The binder covers a mostly helical surface of a bAvd-like domain-containing protein. Small and nonpolar residues form one part of this surface, while a glutamine, a threonine, a glutamate and a loop serine offer polar partners.

Target sequence: MAMHTDLSIYKASLGLLQMATNLTRNIPRDLKQSLGKRVIDECIDVLMLIARANSTRDKRPHLTLLVEKVQVIEFLMRLFKESRFISVGQHATAIEVTTSIGKQANAWKRSTPTAPAT

The binder is a nanobody (VHH) with this starting sequence: QVQLQESGGGLVQAGGSLRLSCAASGYTSSIIAEGWYRQAPGKEREFVAAINFVDVTYYADSVKGRFTISRDNAKNTVYLQMNSLKPEDTAVYYCAANSDGDIDNFDYWGQGTQVTVSS

Structure prediction before any mutation:
Amino acid sequence: MAMHTDLSIYKASLGLLQMATNLTRNIPRDLKQSLGKRVIDECIDVLMLIARANSTRDKRPHLTLLVEKVQVIEFLMRLFKESRFISVGQHATAIEVTTSIGKQANAWKRSTPTAPAT
Amino acid sequence: QVQLQESGGGLVQAGGSLRLSCAASGYTSSIIAEGWYRQAPGKEREFVAAINFVDVTYYADSVKGRFTISRDNAKNTVYLQMNSLKPEDTAVYYCAANSDGDIDNFDYWGQGTQVTVSS
């Protein structure tokens, strides 16, 4: 089994964390500890869920939660754009990255053995 | 800090092909988007192509179908394959990169490589 750091989804998610770190530098100081921290924490959780999915047989719970965390990140990035903390171009790229991660997570779920017998 | 170095420029006849390379060094893990701009004498620098971290690509209308941008992550290198070259493609070509992904605003720039297309 490949190390989780070799996975395409891991590399995309690490790039998302790097990008989020840069994007949150422009958030008002009083919001960095709340909204800024929240988006960073969600990005870190995505990386942890990839590691867990890679190291377990029952991957679907981790991948489902991963997709949910990606959606939270997308909501926060939209809020940042609407609040003018990030540019339209920055937001567009962030969504392209989260879309790529989501597509890869769903493909991984499809390749995982499905529900046990009833 | 990120450093960018272009290579592969030169003189080519109209209709010919050329491949530009942009090698990145330094803190390359921070790069989210990379692109190519060009500047002809007496003109403003103009966008040519860009690629982001998840391989979404963008092209200026004047080069669509003729130019292809690609990335080799193992070599930290981005390429611009230029086909069906025209005299109006003559310019200094600059590689650019940023860490926030906004393809309309790049922070790091290379020195440039000359491309000359003779008729």
């Amino acid at each position: 089994m490949a190390m989780h750091t070799d996975l395409s989804i891991y590399k995309a998610s690490l790039g998302l964390l790097q990008m989020a770190t840069n994007l949150t530098r422009n958030i008002p100081r009083d919001l960095k500890q709340s909204l800024g921290k929240r988006v960073i924490d969600e990005c870190i959780d995505v990386l942890m869920l990839i590691a867990r999915a890679n190291s377990t047989r029952d991957k679907r719970p981790h991948l489902t939660l991963l997709v949910e965390k990606v959606q939270v990140i997308e909501f926060l990035m939209r809020l940042f754009k609407e609040s003018r903390f990030i540019s339209v171009g920055q937001h567009a790229t962030a969504i392209e990255v989260t879309t790529s991660i989501g597509k890869q997570a769903n493909a991984w779920k499809r390749s995982t053995p499905t529900a046990p017998a009833t | 800090q990120v450093q960018l170095q272009e290579s592969g420029g030169g003189l080519v006849q109209a209709g010919g092909s050329l491949r530009l390379s942009c090698a990145a060094s330094g803190y390359t893990s921070s790069i989210i988007a990379e692109g190519w701009y060009r500047q002809a004498p007496g003109k403003e620098r103009e966008f040519v192509a860009a690629i982001n971290f998840v391989d979404v690509t963008y092209y200026a209308d004047s080069v669509k179908g003729r130019f292809t941008i690609s990335r080799d992550n193992a070599k930290n290198t981005v390429y611009l394959q230029m086909n069906s070259l025209k005299p109006e493609d003559t310019a200094v070509y600059y590689c650019a990169a940023n860490s926030d992904g906004d393809i309309d605003n790049f922070d790091y720039w290379g020195q440039g490589t000359q491309v000359t297309v003779s008729s």

Residues are numbered sequentially along each chain, not by an antibody scheme. All structures and binding outcomes here are computational predictions, not measurements. Each design is made from, and compared with, the best one so far, called the template.

At the start, the binder's CDR2 rests F53 against target A12 and G15 and surrounds target E96 with N52, V54, V56 and Y58. CDR3 residues S99 to D102 form hydrogen bonds with target N22, S87, Q90 and T93.

## Design 1: D100N+I103R

D100N+I103R, in CDR3, is predicted to boost binding and becomes the template. Binder I103 has no steady contact, whereas R103 forms a salt bridge with target E96, lies against G89 and A92, and makes a backbone-to-backbone hydrogen bond with G89. Binder position 100 still bonds to target Q90, now through backbone, and binder Y58 settles against E96. Pairing arginine with the target's glutamate is a plausible source of the gain, but this design cannot separate the changes.

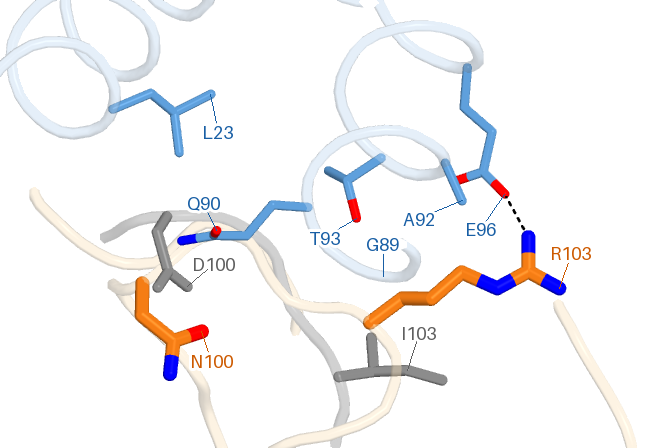
D100N+I103R, with old side chains in gray, new ones in orange, and target L23, G89, Q90, A92, T93 and E96 in blue. Dashes in these pictures mark polar contacts in a single prediction; a bond that most other predictions lack is treated as absent in the text.

## Design 2: V56L+D102A

V56L+D102A gives a large predicted loss. In the template, binder V56 touches target E96, while binder D102 hydrogen-bonds to target S87 and sits against G89 and Q90. The variant cannot be placed reliably on the target. Alanine lacks the polar group and leucine adds bulk, so either could be responsible.

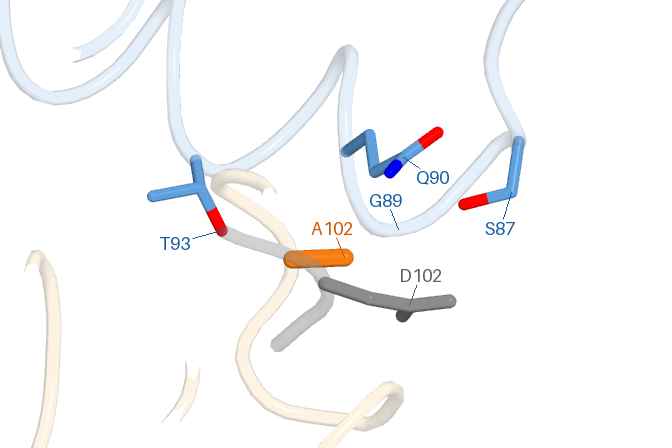
D102A with target S87, G89, Q90 and T93.

## Design 3: D102S

With D102S, the modelled interaction gets much weaker, and no dependable binding mode emerges. Serine can form hydrogen bonds, but it is shorter than aspartate and uncharged, so it may be unable to replace the link to target S87.

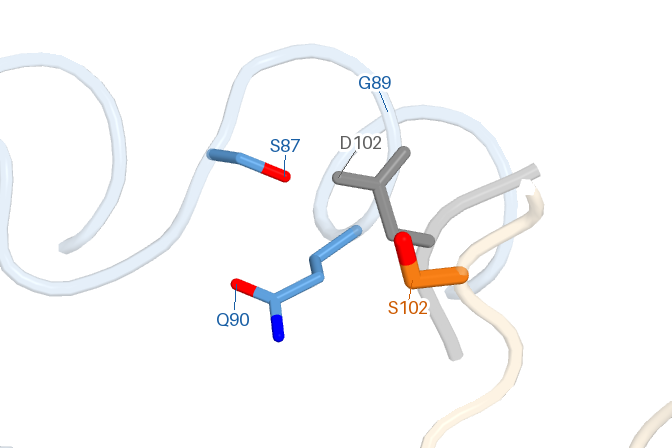
D102S beside target S87, G89 and Q90.

## Design 4: D102L

D102L is predicted to be very harmful, leaving the binder's placement uncertain. Leucine is branched like aspartate but offers target S87 no polar partner. Together with the serine result, this suggests that the site needs the carboxylate itself.

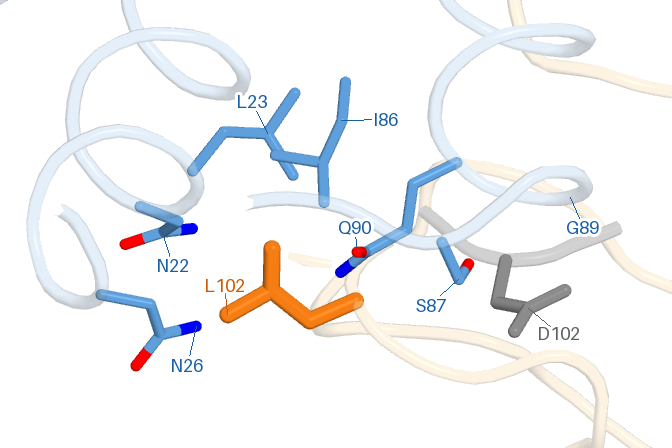
D102L laid onto the template's pose, with target N22, L23, N26, I86, S87, G89 and Q90.

## Design 5: F53L+V54L

F53L+V54L, in CDR2, is predicted to diminish binding sharply. In the template, both residues touch target A12 and V97, with F53 also reaching G15 and V54 reaching S100. The leucines keep the loop nonpolar, yet no convincing complex forms. Shape may matter on this patch, though neither change can be blamed alone.

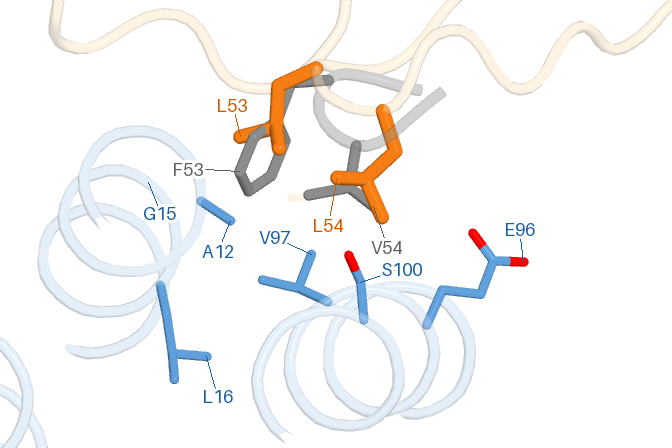
F53L+V54L with target A12, G15, L16, E96, V97 and S100.

## Design 6: D104E

D104E brings a large predicted loss. Binder D104, in CDR3, only grazes target G89, and glutamate keeps its charge, yet the variant has no reliable pose. The contacts do not explain this result.

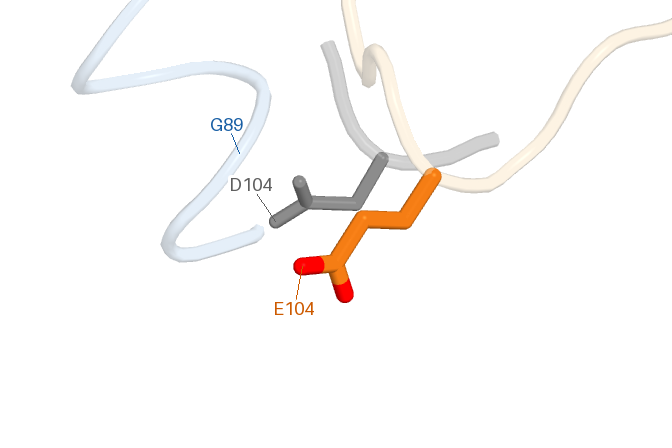
D104E near target G89.

## Design 7: N100S+R103Y

N100S+R103Y makes the modelled interaction far weaker, with no trustworthy arrangement of the chains. Tyrosine cannot reproduce the arginine's salt bridge to target E96, and serine alters the residue bonded to target Q90. Their separate effects are unresolved here.

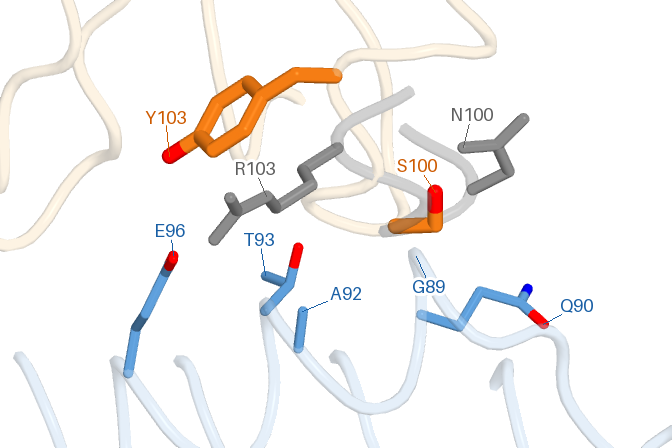
N100S+R103Y laid onto the template's pose, with target G89, Q90, A92, T93 and E96.

## Design 8: R103Q

R103Q is predicted to be strongly harmful, and the binder no longer docks convincingly. Glutamine is long and polar but neutral, which suggests that hydrogen-bonding ability alone cannot replace a positive charge opposite target E96.

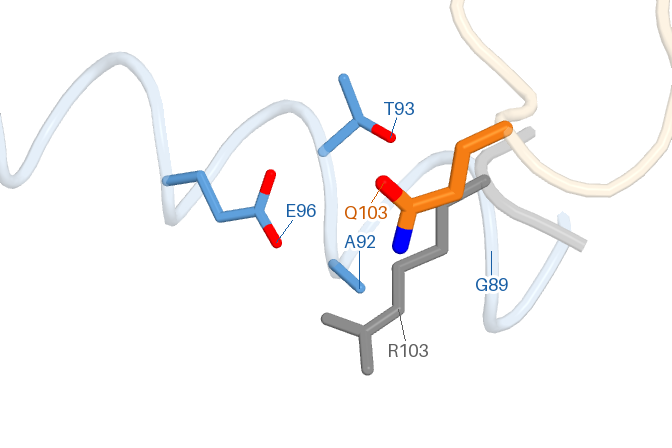
R103Q with target G89, A92, T93 and E96.

## Design 9: R103E

Predicted binding falls steeply with R103E, and the pose becomes uncertain. In the template's arrangement, this change would put a negative charge near target E96, probably turning attraction into repulsion.

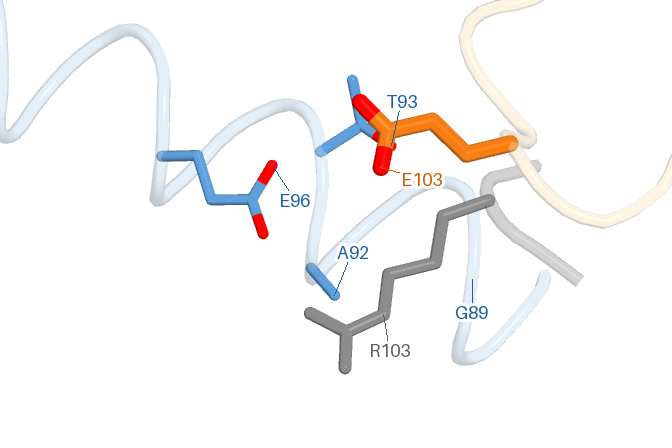
R103E with target G89, A92, T93 and E96.

## Design 10: N100S

N100S alone is predicted to diminish binding. The backbone hydrogen bond with target Q90 survives, so the contacts leave the loss unexplained. It is smaller than in design 7, implying that R103Y adds harm there.

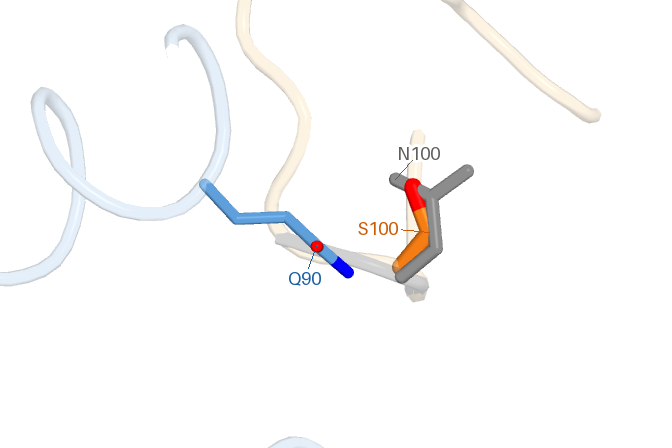
N100S beside target Q90.

## Design 11: F53L+N100G

F53L+N100G produces a large predicted loss. It removes the binder's aromatic ring from target A12, G15 and V97, and strips the side chain from the residue bonded to target Q90. No reliable complex remains to inspect. Glycine might loosen CDR3, but the changes are not isolated.

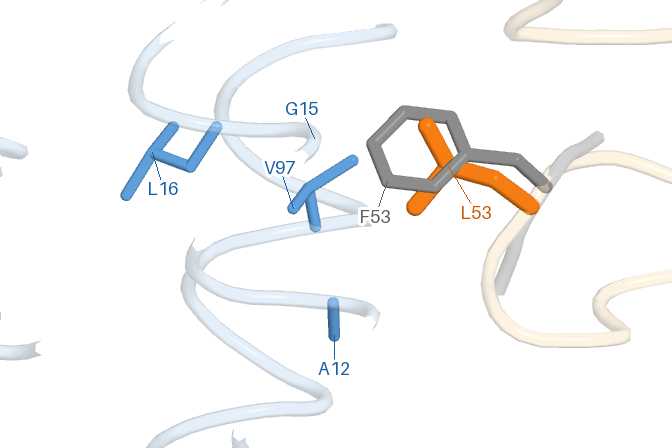
F53L with target A12, G15, L16 and V97.

## Design 12: R103G

Under R103G, the modelled interaction gets much weaker and has no well-defined pose. Glycine could in principle keep the backbone bond with target G89, but has no side chain to cover A92 or pair with E96. Every replacement tried for R103 lacks its positive charge, consistent with an important salt bridge.

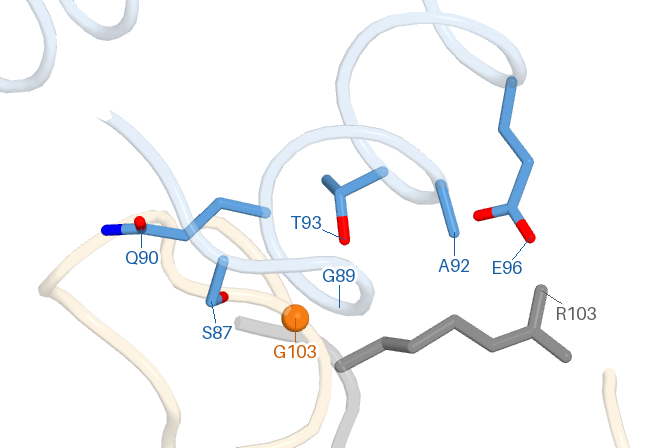
R103G laid onto the template's pose, with target S87, G89, Q90, A92, T93 and E96.

## Design 13: F53L

F53L alone is predicted to be harmless, about level with the template, and is not carried forward. Leucine keeps contact with target A12 and V97 but loses G15. Packing also lapses between binder V54, Y58 and D102 and target A12, E96 and G89, respectively. The large losses in designs 5 and 11 therefore seem to depend on V54L and N100G, alone or in combination with F53L.

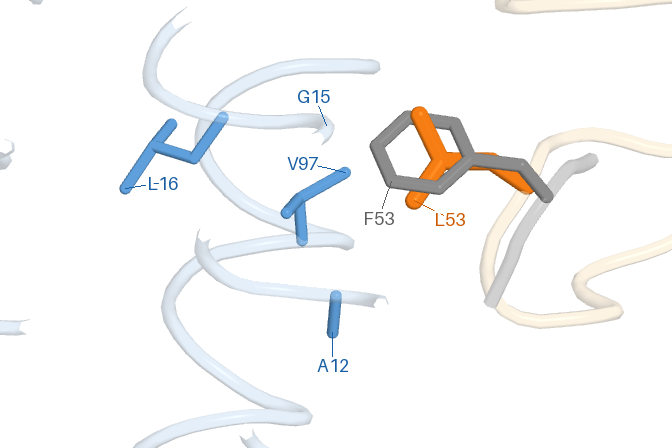
F53L beside target A12, G15, L16 and V97.

## Design 14: G101H

G101H is predicted to be highly harmful. Binder G101 makes a backbone hydrogen bond to target T93, and the histidine variant cannot be positioned with confidence. The loop may need a conformation that favors glycine, or may lack room for a ring.

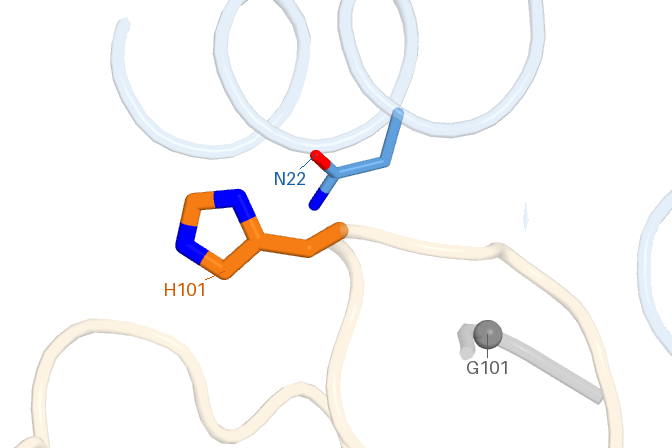
G101H laid onto the template's pose, with target N22.

## Design 15: Y58R

Y58R, in CDR2, gives a predicted gain and joins D100N+I103R in the template. Tyrosine hydrogen-bonds to target E96 and lies against it, whereas arginine only brushes it, so direct contacts do not account for the gain. Longer-range attraction to the glutamate is one possible reason.

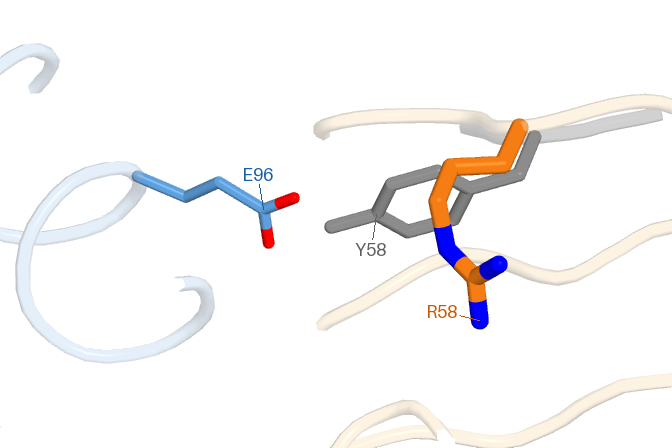
Y58R near target E96.

## Design 16: F53L

On the template containing R58, F53L is predicted to be harmful. Leucine touches target A12, G15 and V97, just as phenylalanine does. Elsewhere, binder S99 gains a backbone hydrogen bond to target N22, while binder R103 loses its backbone bond with target G89. This shift in CDR3 may explain the loss, and the contrast with design 13 suggests that tolerance of a change depends on the rest of the binder.

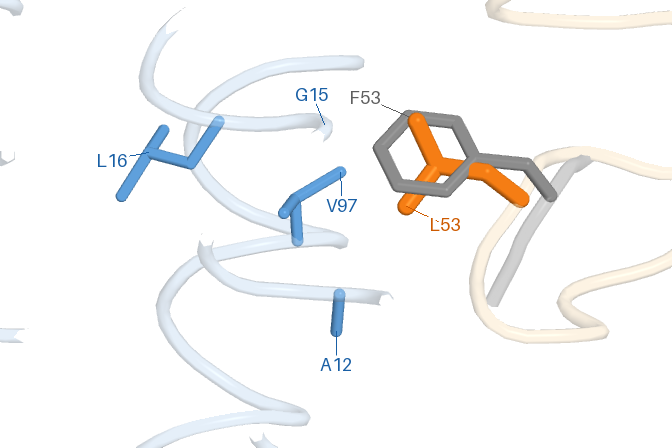
F53L with target A12, G15, L16 and V97.

## Design 17: F53L+S99T

With F53L+S99T, the modelled interaction gets weaker. Binder L53 keeps target V97 but loses A12 and G15. Binder S99 has no steady contact in the template, and T99 only skims target N22. Threonine evidently does not offset the loss seen with F53L alone.

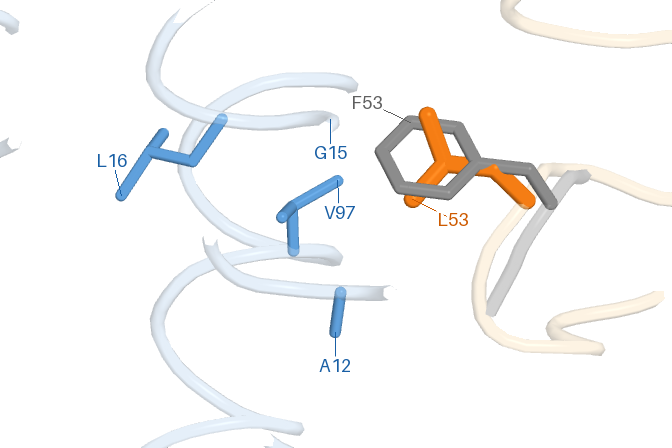
F53L near target A12, G15, L16 and V97.

## The resulting binder

The best overall is design 15, which carries Y58R+D100N+I103R. It is predicted to bind far better than the starting nanobody, and its interface is modelled with confidence.

Final sequence: QVQLQESGGGLVQAGGSLRLSCAASGYTSSIIAEGWYRQAPGKEREFVAAINFVDVTRYADSVKGRFTISRDNAKNTVYLQMNSLKPEDTAVYYCAANSNGDRDNFDYWGQGTQVTVSS

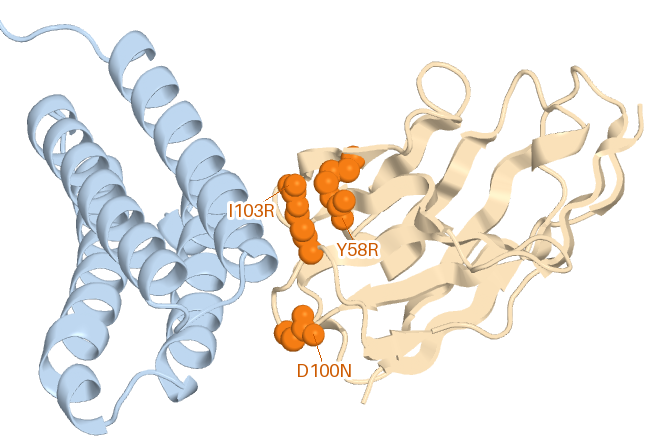
The final complex, with the target in pale blue, the binder in pale orange, and the side chains changed by Y58R+D100N+I103R as orange spheres.

## What this target wants

The predictions favor a CDR3 that follows the target from S87 to E96. Binder N100 and G101 make backbone hydrogen bonds with target Q90 and T93, and binder D102 supplies a carboxylate for target S87. Binder R103 combines a backbone bond to target G89, contact with A92 and a salt bridge to E96.

In CDR2, they favor phenylalanine at 53 and a compact valine at 54 over target A12, G15, V97 and S100. Binder N52, which is never varied, hydrogen-bonds to target E96, and binder V56 rests against that glutamate. Arginine is preferred to tyrosine at 58 despite little direct contact.

The predictions argue against neutral or acidic residues at binder position 103, replacing the aspartate at 102, adding bulk at 101 and shortening the asparagine at 100. Even conservative changes need care: D104E is a large predicted loss, and F53L is at best harmless.